An exposed leucine sits in the middle of this site, and the starting nanobody closes around it with its CDR loops. The target is the molybdopterin synthase sulfur carrier subunit from Alteromonadaceae. All structures and binding outcomes here are computed, not measured.

Target sequence: MKITIKTFAQTREITKTPSLELDVEEKATVASVMAKLQERDENWSLALDTSVLTACNHQLCEKDMVLCDGDEVAFFPPVTGG

Starting nanobody: EVQLLESGGGEVQPGGSLRLSCAASGFTFSSYAMSWYRQAPGKQREWVSVIYTLGSTEYAESVKGRFTISRDNAKNTLYLQMSSLRAEDTAVYYCAKLDFDVSDDYLNLEIYWGQGTLVTVKP

Predicted complex (target, then binder):
């Protein structure tokens, strides 16, 4: 199945990848997608090795959430807001 | 208007326990992830824990195993049960509503803060 990955803030700066499409196994979770992305290169490994929050389809979501085809997953640090 | 009112802070000895509460109003509490942050004197505010709308939880490594976040959606209340407290846990603790919108090109993250409650762990 295909999903869209988005990155923001420091995660975007480290990966240099604002967006990408990713082919994943059926019933992939956010956690399994993170593991796959960390194998992509050292920038992704560094970016996701720190604490990051995730959003799925515009809503904050847990790492054990099972994804569906066409889902959008965003990664960003748990930074303080203004 | 979003309002978050923390309570339950105080002085405690090392190894002691406290339970923090946050009364929430002005929004549909059950529809949002809620979080605790803390700010020690002279340091930046740091994330402590989050609880998602379906009840799943995550913790900063420094508090994992010692702190438990929970929520009561019927009472619009967020909790933080703290145990095995240490001197480094001394901080003002803030309840936070995490409100953000992710579009194709933008992340618009707004965090709404309470006034904070002071936790002091004395030697």
């Amino acid at each position: 199945m295909k999903i869209t990955i988005k990155t923001f803030a420091q995660t975007r700066e480290i990966t240099k990848t604002p967006s990408l499409e990713l082919d994943v196994e059926e019933k992939a979770t956010v956690a399994s997608v993170m593991a796959k992305l960390q194998e992509r290169d050292e920038n992704w490994s560094l970016a996701l090795d720190t604490s990051v929050l995730t959003a799925c389809n515009h809503q904050l979501c847990e790492k054990d959430m099972v994804l569906c085809d066409g889902d959008e997953v965003a990664f960003f640090p748990p930074v303080t807001g203004g | 208007e979003v309002q978050l009112l923390e309570s339950g802070g105080g002085e405690v000895q090392p190894g002691g326990s406290l339970r923090l509460s946050c009364a929430a109003s002005g929004f549909t509490f059950s529809s949002y992830a809620m979080s605790w942050y803390r700010q020690a004197p002279g340091k930046q505010r740091e994330w402590v824990s989050v609880i998602y709308t379906l009840g799943s939880t995550e913790y900063a490594e420094s508090v994992k195993g010692r702190f438990t976040i929970s929520r009561d959606n019927a009472k619009n209340t967020l909790y933080l049960q703290m145990s095995s407290l240490r001197a480094e846990d001394t901080a003002v603790y803030y309840c936070a509503k995490l409100d953000f919108d992710v579009s194709d090109d933008y992340l618009n993250l707004e965090i709404y803060w309470g006034q904070g409650t002071l936790v002091t762990v004395k030697p």

Numbering runs sequentially along each chain, with no antibody scheme. That leucine is the target's Leu60, contacted by the binder's Ala33, Tyr52, Leu98 and Phe100. CDR2 also faces target Glu62 and Lys63, while CDR3 reaches across target Phe76, Phe8 and Lys6. Each step substitutes binder residues in the parent, meaning the best design so far.

## Step 1: position 58

If you make p.Glu58Asp, predicted binding stays about the same. This CDR2 residue forms a salt bridge with target Lys63 before and after, so an acid shorter by one methylene apparently reaches well enough. The starting design remains the parent.

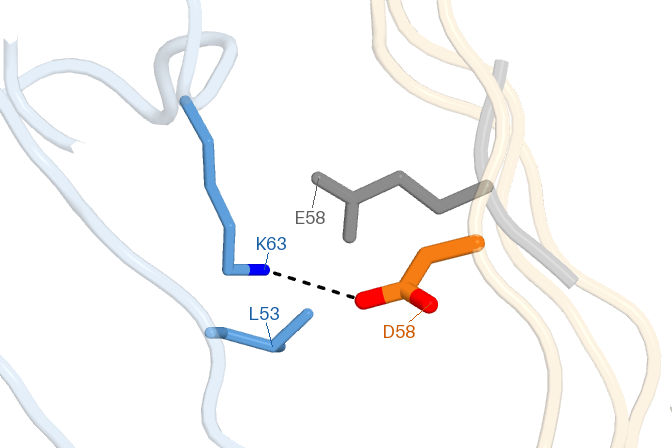
The p.Glu58Asp substitution, with the old side chain in gray, the new one in orange, and target Leu53 and Lys63 in blue. Dashes in these pictures mark polar contacts in a single prediction; the description keeps to bonds found in a majority of the models.

## Step 2: positions 58, 100 and 102

Should p.Glu58Asp + p.Phe100Leu + p.Val102Ile be adopted, the target is predicted to be held more tightly. In CDR3, Leu100 keeps target Leu60 and Phe76 while trading Ala55 for Gln59. Ile102 covers target Phe8 and His58 as valine does, though without the backbone hydrogen bond to His58, and binder Leu109 picks up target Pro78. A better hydrophobic fit is a reasonable guess, since Asp58 alone changes little. All three substitutions carry forward.

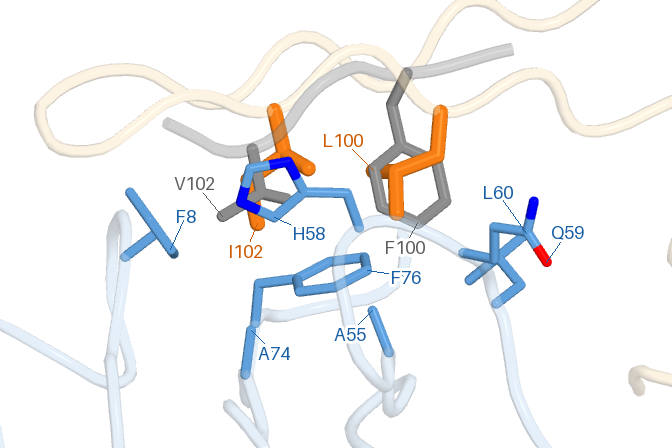
The p.Phe100Leu + p.Val102Ile pair among target Phe8, His58, Gln59, Leu60 and Phe76.

## Step 3: positions 103 and 106

The modelled interface for p.Ser103Pro + p.Tyr106Arg is likely better than the parent's. Both old residues only graze target Phe8; Arg106 does the same, and Pro103 has no consistent partner. The gains lie elsewhere: binder Asp105 forms a salt bridge with target Lys6, and binder Asp104 no longer sits near the like-charged target Glu72. Binder Tyr52 and Thr53 gain hydrogen bonds to target Thr54 and Glu62 respectively, while the Leu109 contact goes. Proline may steer CDR3 into a useful shape, but neither substitution is tested alone. This becomes the parent.

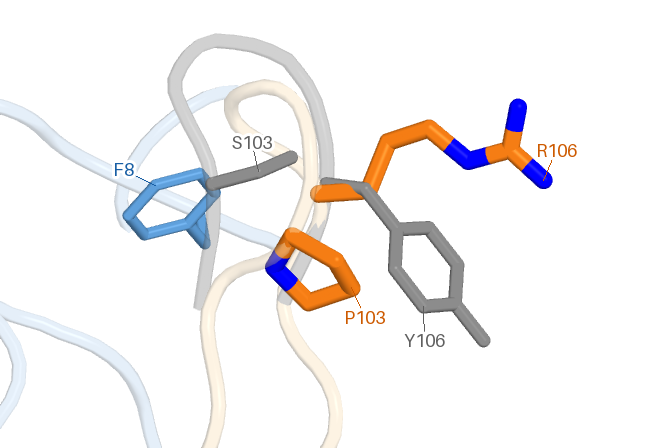
The p.Ser103Pro + p.Tyr106Arg pair beside target Phe8.

## Step 4: position 52

Make p.Tyr52Arg and predicted binding drops sharply. The CDR2 tyrosine lies against target Leu60, Cys61 and Glu62 and hydrogen bonds to the backbone of target Thr54. Arginine bonds to the Cys61 backbone instead and leaves Leu60. Nearby, binder Val50 loses target Leu53, and binder Thr53 and Ser56 lose backbone bonds to target Glu62. A flexible, charged chain seems a poor replacement for the ring, and the parent stays.

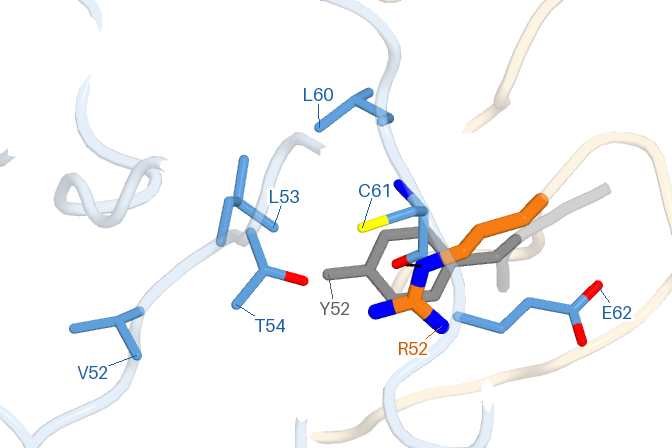
The p.Tyr52Arg substitution with target Thr54, Leu60, Cys61 and Glu62.

## Step 5: positions 52 and 98

Should you adopt p.Tyr52His + p.Leu98Met, expect a weaker hold on the target. Met98 touches target Leu60 just as leucine does. His52 keeps target Cys61 and Glu62 but loses Leu60 and the Thr54 bond, and neighbouring CDR2 contacts loosen. That points toward the smaller ring, although methionine may contribute. Neither is kept.

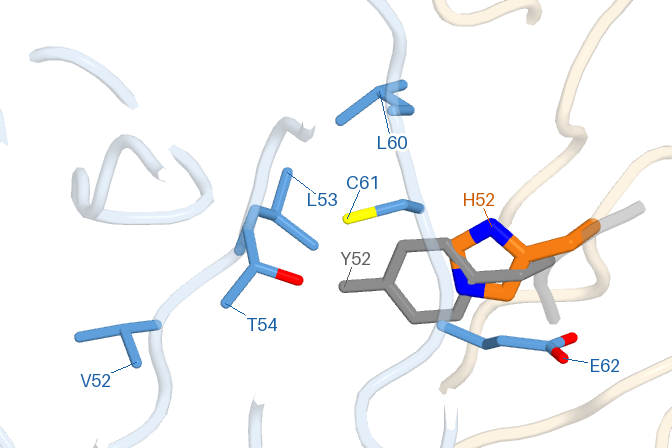
The p.Tyr52His substitution with target Thr54, Leu60, Cys61 and Glu62.

## Step 6: position 100

For p.Leu100Phe, the computed interface is likely worse than the parent's. The restored phenylalanine keeps target Gln59, Leu60 and Phe76 and adds Ala55 and His58, so the contacts alone don't explain the decline. Perhaps leucine fits this surface more comfortably than a rigid ring; touching more residues need not mean fitting better. Leu100 stays.

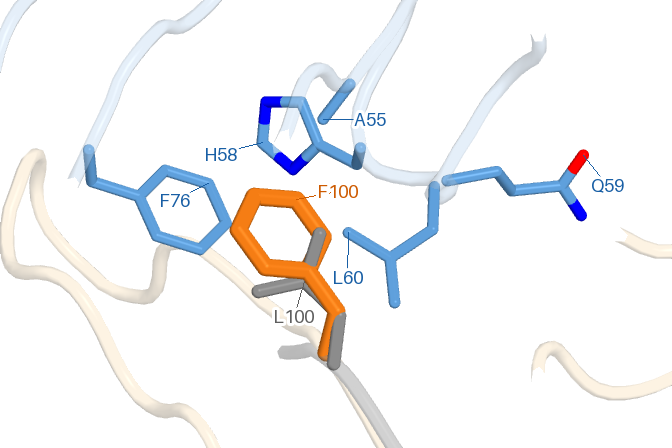
The p.Leu100Phe substitution among target Ala55, His58, Gln59, Leu60 and Phe76.

## Step 7: position 105

If you make p.Asp105Thr, predicted binding goes down. The aspartate's salt bridge with target Lys6 gives way to glancing contact with target Phe8 and Arg12. A neutral hydroxyl cannot balance the lysine's charge, which probably accounts for the loss. The parent keeps Asp105.

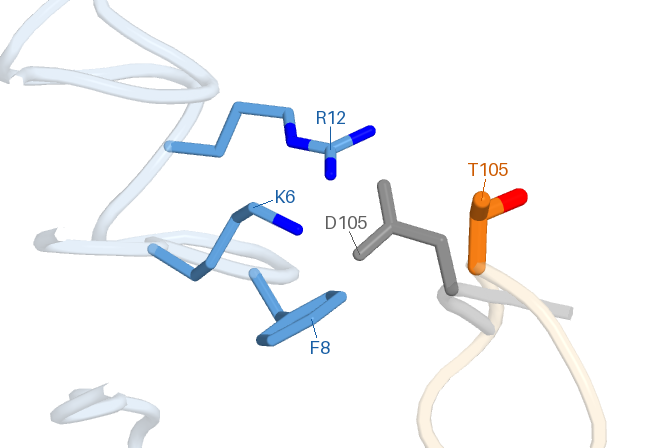
The p.Asp105Thr substitution near target Lys6, Phe8 and Arg12.

## Step 8: positions 58 and 100

With p.Asp58Glu + p.Leu100Phe adopted, the target is predicted to be held far more weakly. Glu58 still pairs with target Lys63, and Phe100 makes the same contacts as in step 6. However, binder Val50, Tyr52 and Thr53 lose their links to target Leu53, Thr54 and Glu62 respectively. The drop exceeds that for Phe100 alone, suggesting that the longer acid, harmless in step 1, unsettles CDR2 in this background. The parent stands.

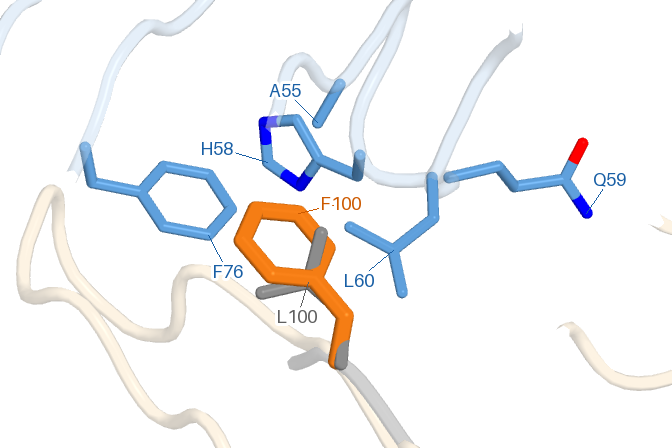
The p.Leu100Phe substitution with target Ala55, His58, Gln59, Leu60 and Phe76.

## Step 9: position 56

The modelled interface for p.Ser56Gly is likely far better than the parent's. Glycine keeps the backbone hydrogen bond to target Glu62 but gives up serine's packing there, and binder Thr53 and Leu54 also lose backbone bonds to that glutamate. Those losses don't explain a gain. Glycine allows backbone angles that other residues resist, so it may relieve strain in the CDR2 turn. This is the new parent.

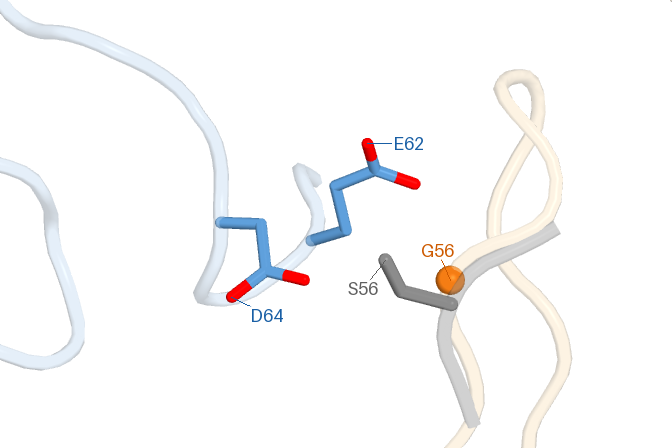
The p.Ser56Gly substitution beside target Glu62 and Asp64.

## Step 10: position 52

Make p.Tyr52Phe and predicted binding falls. In this parent, the tyrosine hydrogen bonds to both the backbone and side chain of target Thr54. Phenylalanine preserves the ring contacts with target Leu60, Cys61 and Glu62 but loses those bonds, and binder Val50 slips off target Leu53. Only the hydroxyl is removed, so it appears to be a useful anchor. Tyr52 stays.

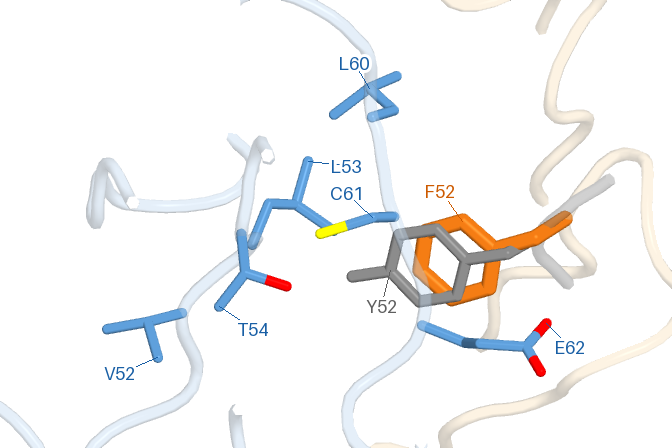
The p.Tyr52Phe substitution with target Thr54, Leu60, Cys61 and Glu62.

## Step 11: position 102

Should p.Ile102Asn be adopted, expect a much weaker hold. Isoleucine rests against target Phe8 and His58, whereas asparagine hydrogen bonds to His58 and abandons Phe8. The bridge from binder Asp105 to target Lys6 also disappears. A new polar bond seems poor compensation for uncovering an aromatic surface, even with binder Leu109 gaining contacts. The parent is unchanged.

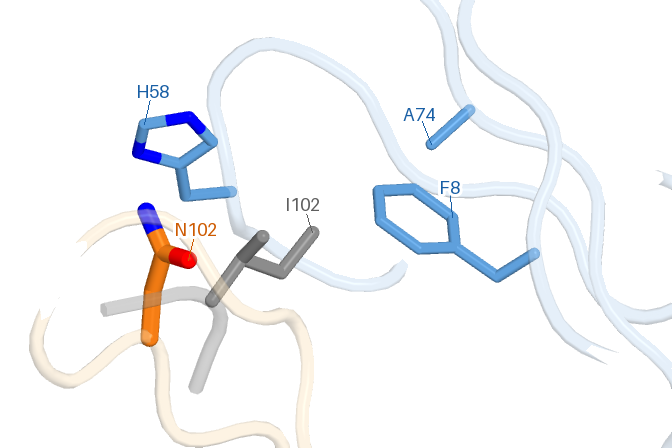
The p.Ile102Asn substitution near target Phe8, His58 and Ala74.

## Step 12: positions 50, 58 and 102

For p.Val50Thr + p.Asp58Trp + p.Ile102Tyr, the computed interface is likely far worse than the parent's. The old residues contact target Leu53, Lys63, and Phe8 with His58, respectively. The variant cannot be placed reliably, so its contacts are unknown. Losing a charge pair while adding bulky rings could be responsible. None carries forward.

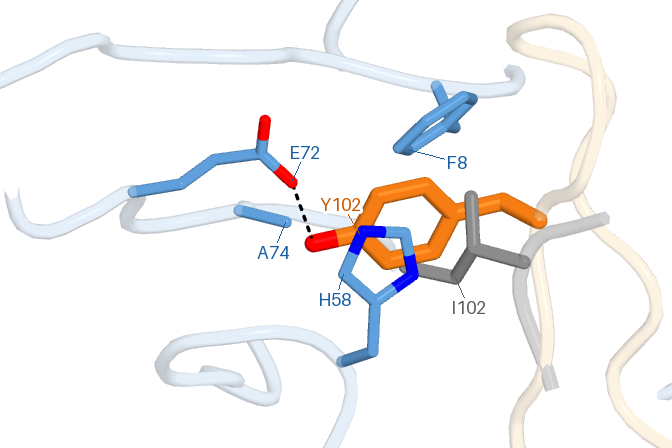
The p.Ile102Tyr substitution with target Phe8, His58, Glu72 and Ala74.

## Step 13: positions 50, 54 and 100

If you make p.Val50Ala + p.Leu54Ile + p.Leu100Lys, predicted binding falls steeply. Again there is no trustworthy bound arrangement. Judging from the parent, alanine would shorten the reach to target Leu53, and lysine would bring a charge against target Leu60 and Phe76, while binder Leu54 is peripheral. The blame cannot be divided, and the parent stays.

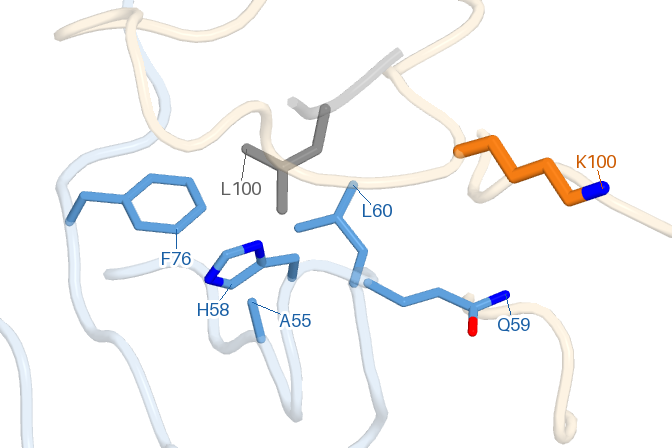
The p.Leu100Lys substitution, laid onto the parent's pose, with target Gln59, Leu60 and Phe76.

## Step 14: positions 53, 56 and 100

Adopt p.Thr53Ser + p.Gly56Ser + p.Leu100Pro and the target is predicted to be held far more weakly. Ser53 merely brushes target Glu62, while Ser56 adds packing and a side-chain bond to it. Pro100 retains target Gln59 and Leu60 but loses Phe76. Undoing step 9 and constraining the CDR3 backbone could both be costly. All three are dropped.

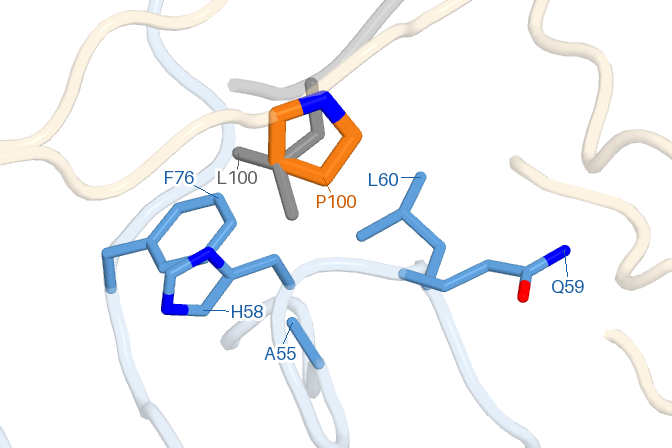
The p.Leu100Pro substitution among target Gln59, Leu60 and Phe76.

## Step 15: positions 52 and 105

The modelled interface for p.Tyr52Trp + p.Asp105Phe is likely much worse than the parent's. No dependable pose emerges to show new contacts. The pair removes both the hydroxyl that bonds to target Thr54 and the acid that pairs with target Lys6, losses that are each unfavorable in earlier steps. The parent remains.

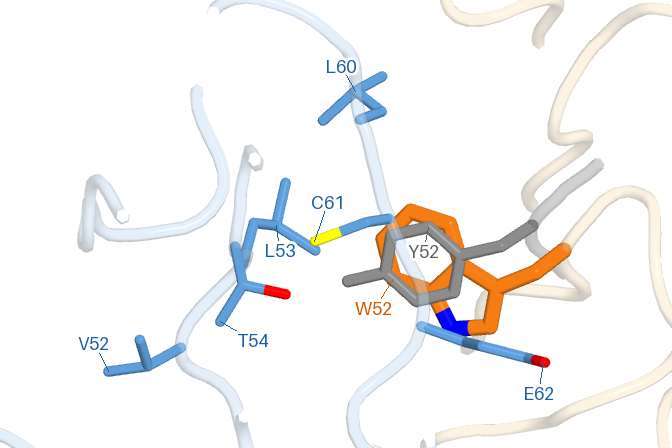
The p.Tyr52Trp substitution with target Thr54, Leu60, Cys61 and Glu62.

## Step 16: positions 50, 58 and 105

Make p.Val50Ile + p.Asp58Gln + p.Asp105Met and predicted binding goes down. Ile50 keeps target Leu53. Gln58 hydrogen bonds to target Lys63 and the backbone of target Thr50 and Val52, while Met105 lies along target Lys6 and makes a backbone bond to target Arg12. The salt bridges are gone, as are binder Tyr52's bonds to target Thr54, and the neutral contacts apparently fall short of replacing them. Nothing is kept.

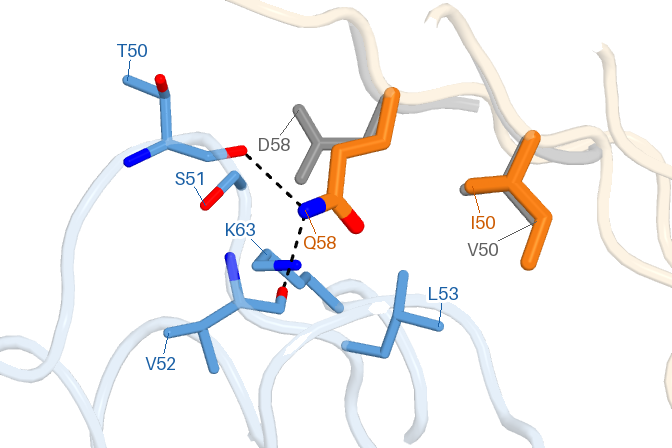
The p.Val50Ile + p.Asp58Gln pair with target Thr50, Val52, Leu53 and Lys63.

## Step 17: positions 100 and 107

Should p.Leu100Phe + p.Leu107Val be adopted, the expected hold is far weaker. Phe100 again adds target Ala55 and His58, and Val107 keeps target Phe8 and Phe76 while adding Gly82. No lost contact explains the result. Phe100 is already unfavorable in step 6, and the shorter valine may cover the target's rings less snugly. Both leucines stay.

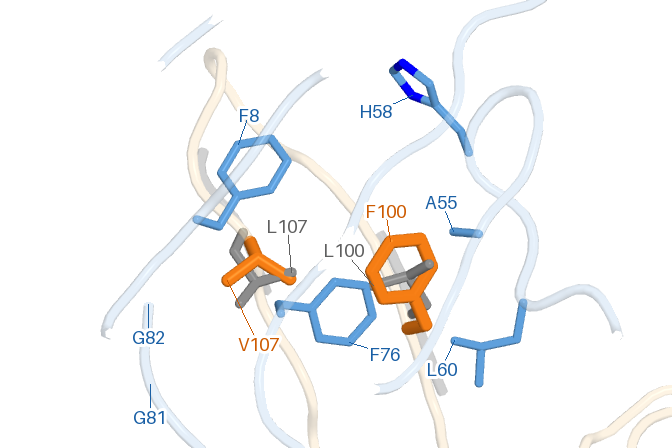
The p.Leu100Phe + p.Leu107Val pair with target Phe8, Leu60, Phe76 and Gly82.

## Step 18: positions 52 and 111

For p.Tyr52Asn + p.Ile111Leu, the computed interface is likely worse than the parent's. Asn52 swaps the bonds to target Thr54 for bonds to target Glu62 and the Leu60 backbone, but no longer lies against Cys61 or Glu62. Binder Ala33, Val50 and Gly56 lose contacts too. Position 111 only skims the target either way, so the missing ring is the likelier cause. The parent stands.

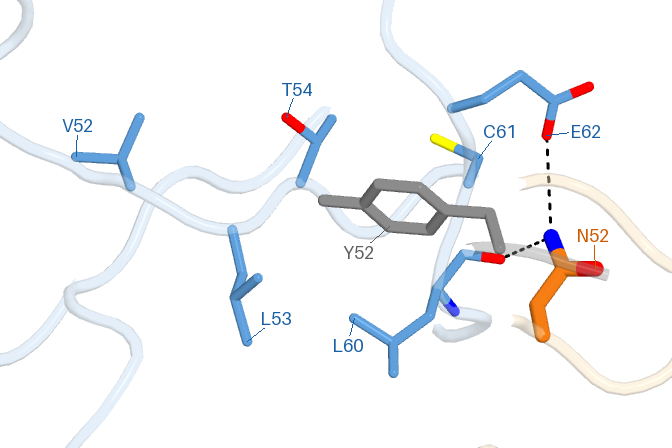
The p.Tyr52Asn substitution with target Thr54, Leu60, Cys61 and Glu62.

## Step 19: positions 52, 107 and 111

If you make p.Tyr52Phe + p.Leu107Val + p.Ile111Phe, predicted binding drops a long way. Phe52 loses the bonds to target Thr54, Val107 retains target Phe8 and Phe76, and Phe111 settles against target Thr80. Binder Asp105 also loses target Lys6. The drop exceeds that for Phe52 alone, so the CDR3 substitutions probably add a cost. None is adopted.

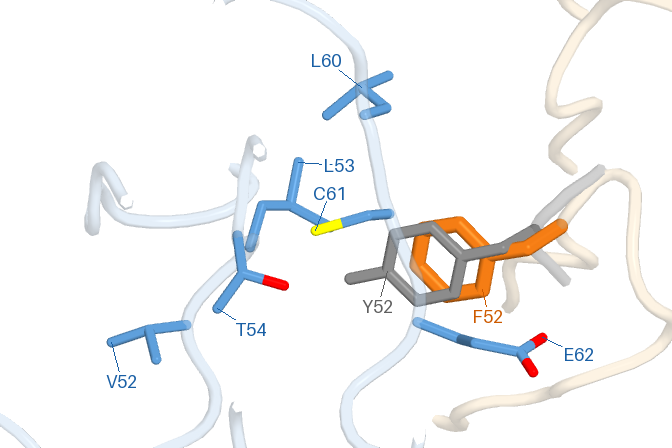
The p.Tyr52Phe substitution beside target Thr54, Leu60, Cys61 and Glu62.

## What this target wants

The best design is the one from step 9, predicted to bind far better than the start and modelled with a confident interface. It carries p.Ser56Gly + p.Glu58Asp + p.Phe100Leu + p.Val102Ile + p.Ser103Pro + p.Tyr106Arg.

Final nanobody: EVQLLESGGGEVQPGGSLRLSCAASGFTFSSYAMSWYRQAPGKQREWVSVIYTLGGTDYAESVKGRFTISRDNAKNTLYLQMSSLRAEDTAVYYCAKLDLDIPDDRLNLEIYWGQGTLVTVKP

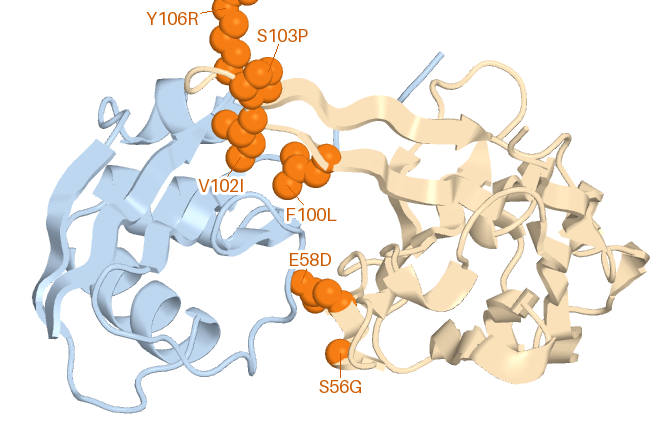
The whole final complex, with the target pale blue, the binder pale orange, and side chains that differ from the start as orange spheres.

The predictions favor medium-sized aliphatic side chains in CDR3, with Leu100, Ile102 and Leu107 covering the target's Leu60, Phe76 and Phe8. In CDR2 they favor Tyr52, its ring on target Leu60 and its hydroxyl at target Thr54, along with glycine at 56. On either side, binder Asp58 and Asp105 pair with target Lys63 and Lys6. Binder Pro103 and Arg106 are favored together, possibly through loop shape.

The same predictions argue against replacing binder Tyr52, neutralizing those aspartates, restoring phenylalanine at 100 or putting a small polar residue at 102. Lysine or proline at 100 and valine at 107 also look risky, though they appear only in combinations. Throughout, the models seem to reward side chains that match the local shape and charge more than ones that simply add contacts.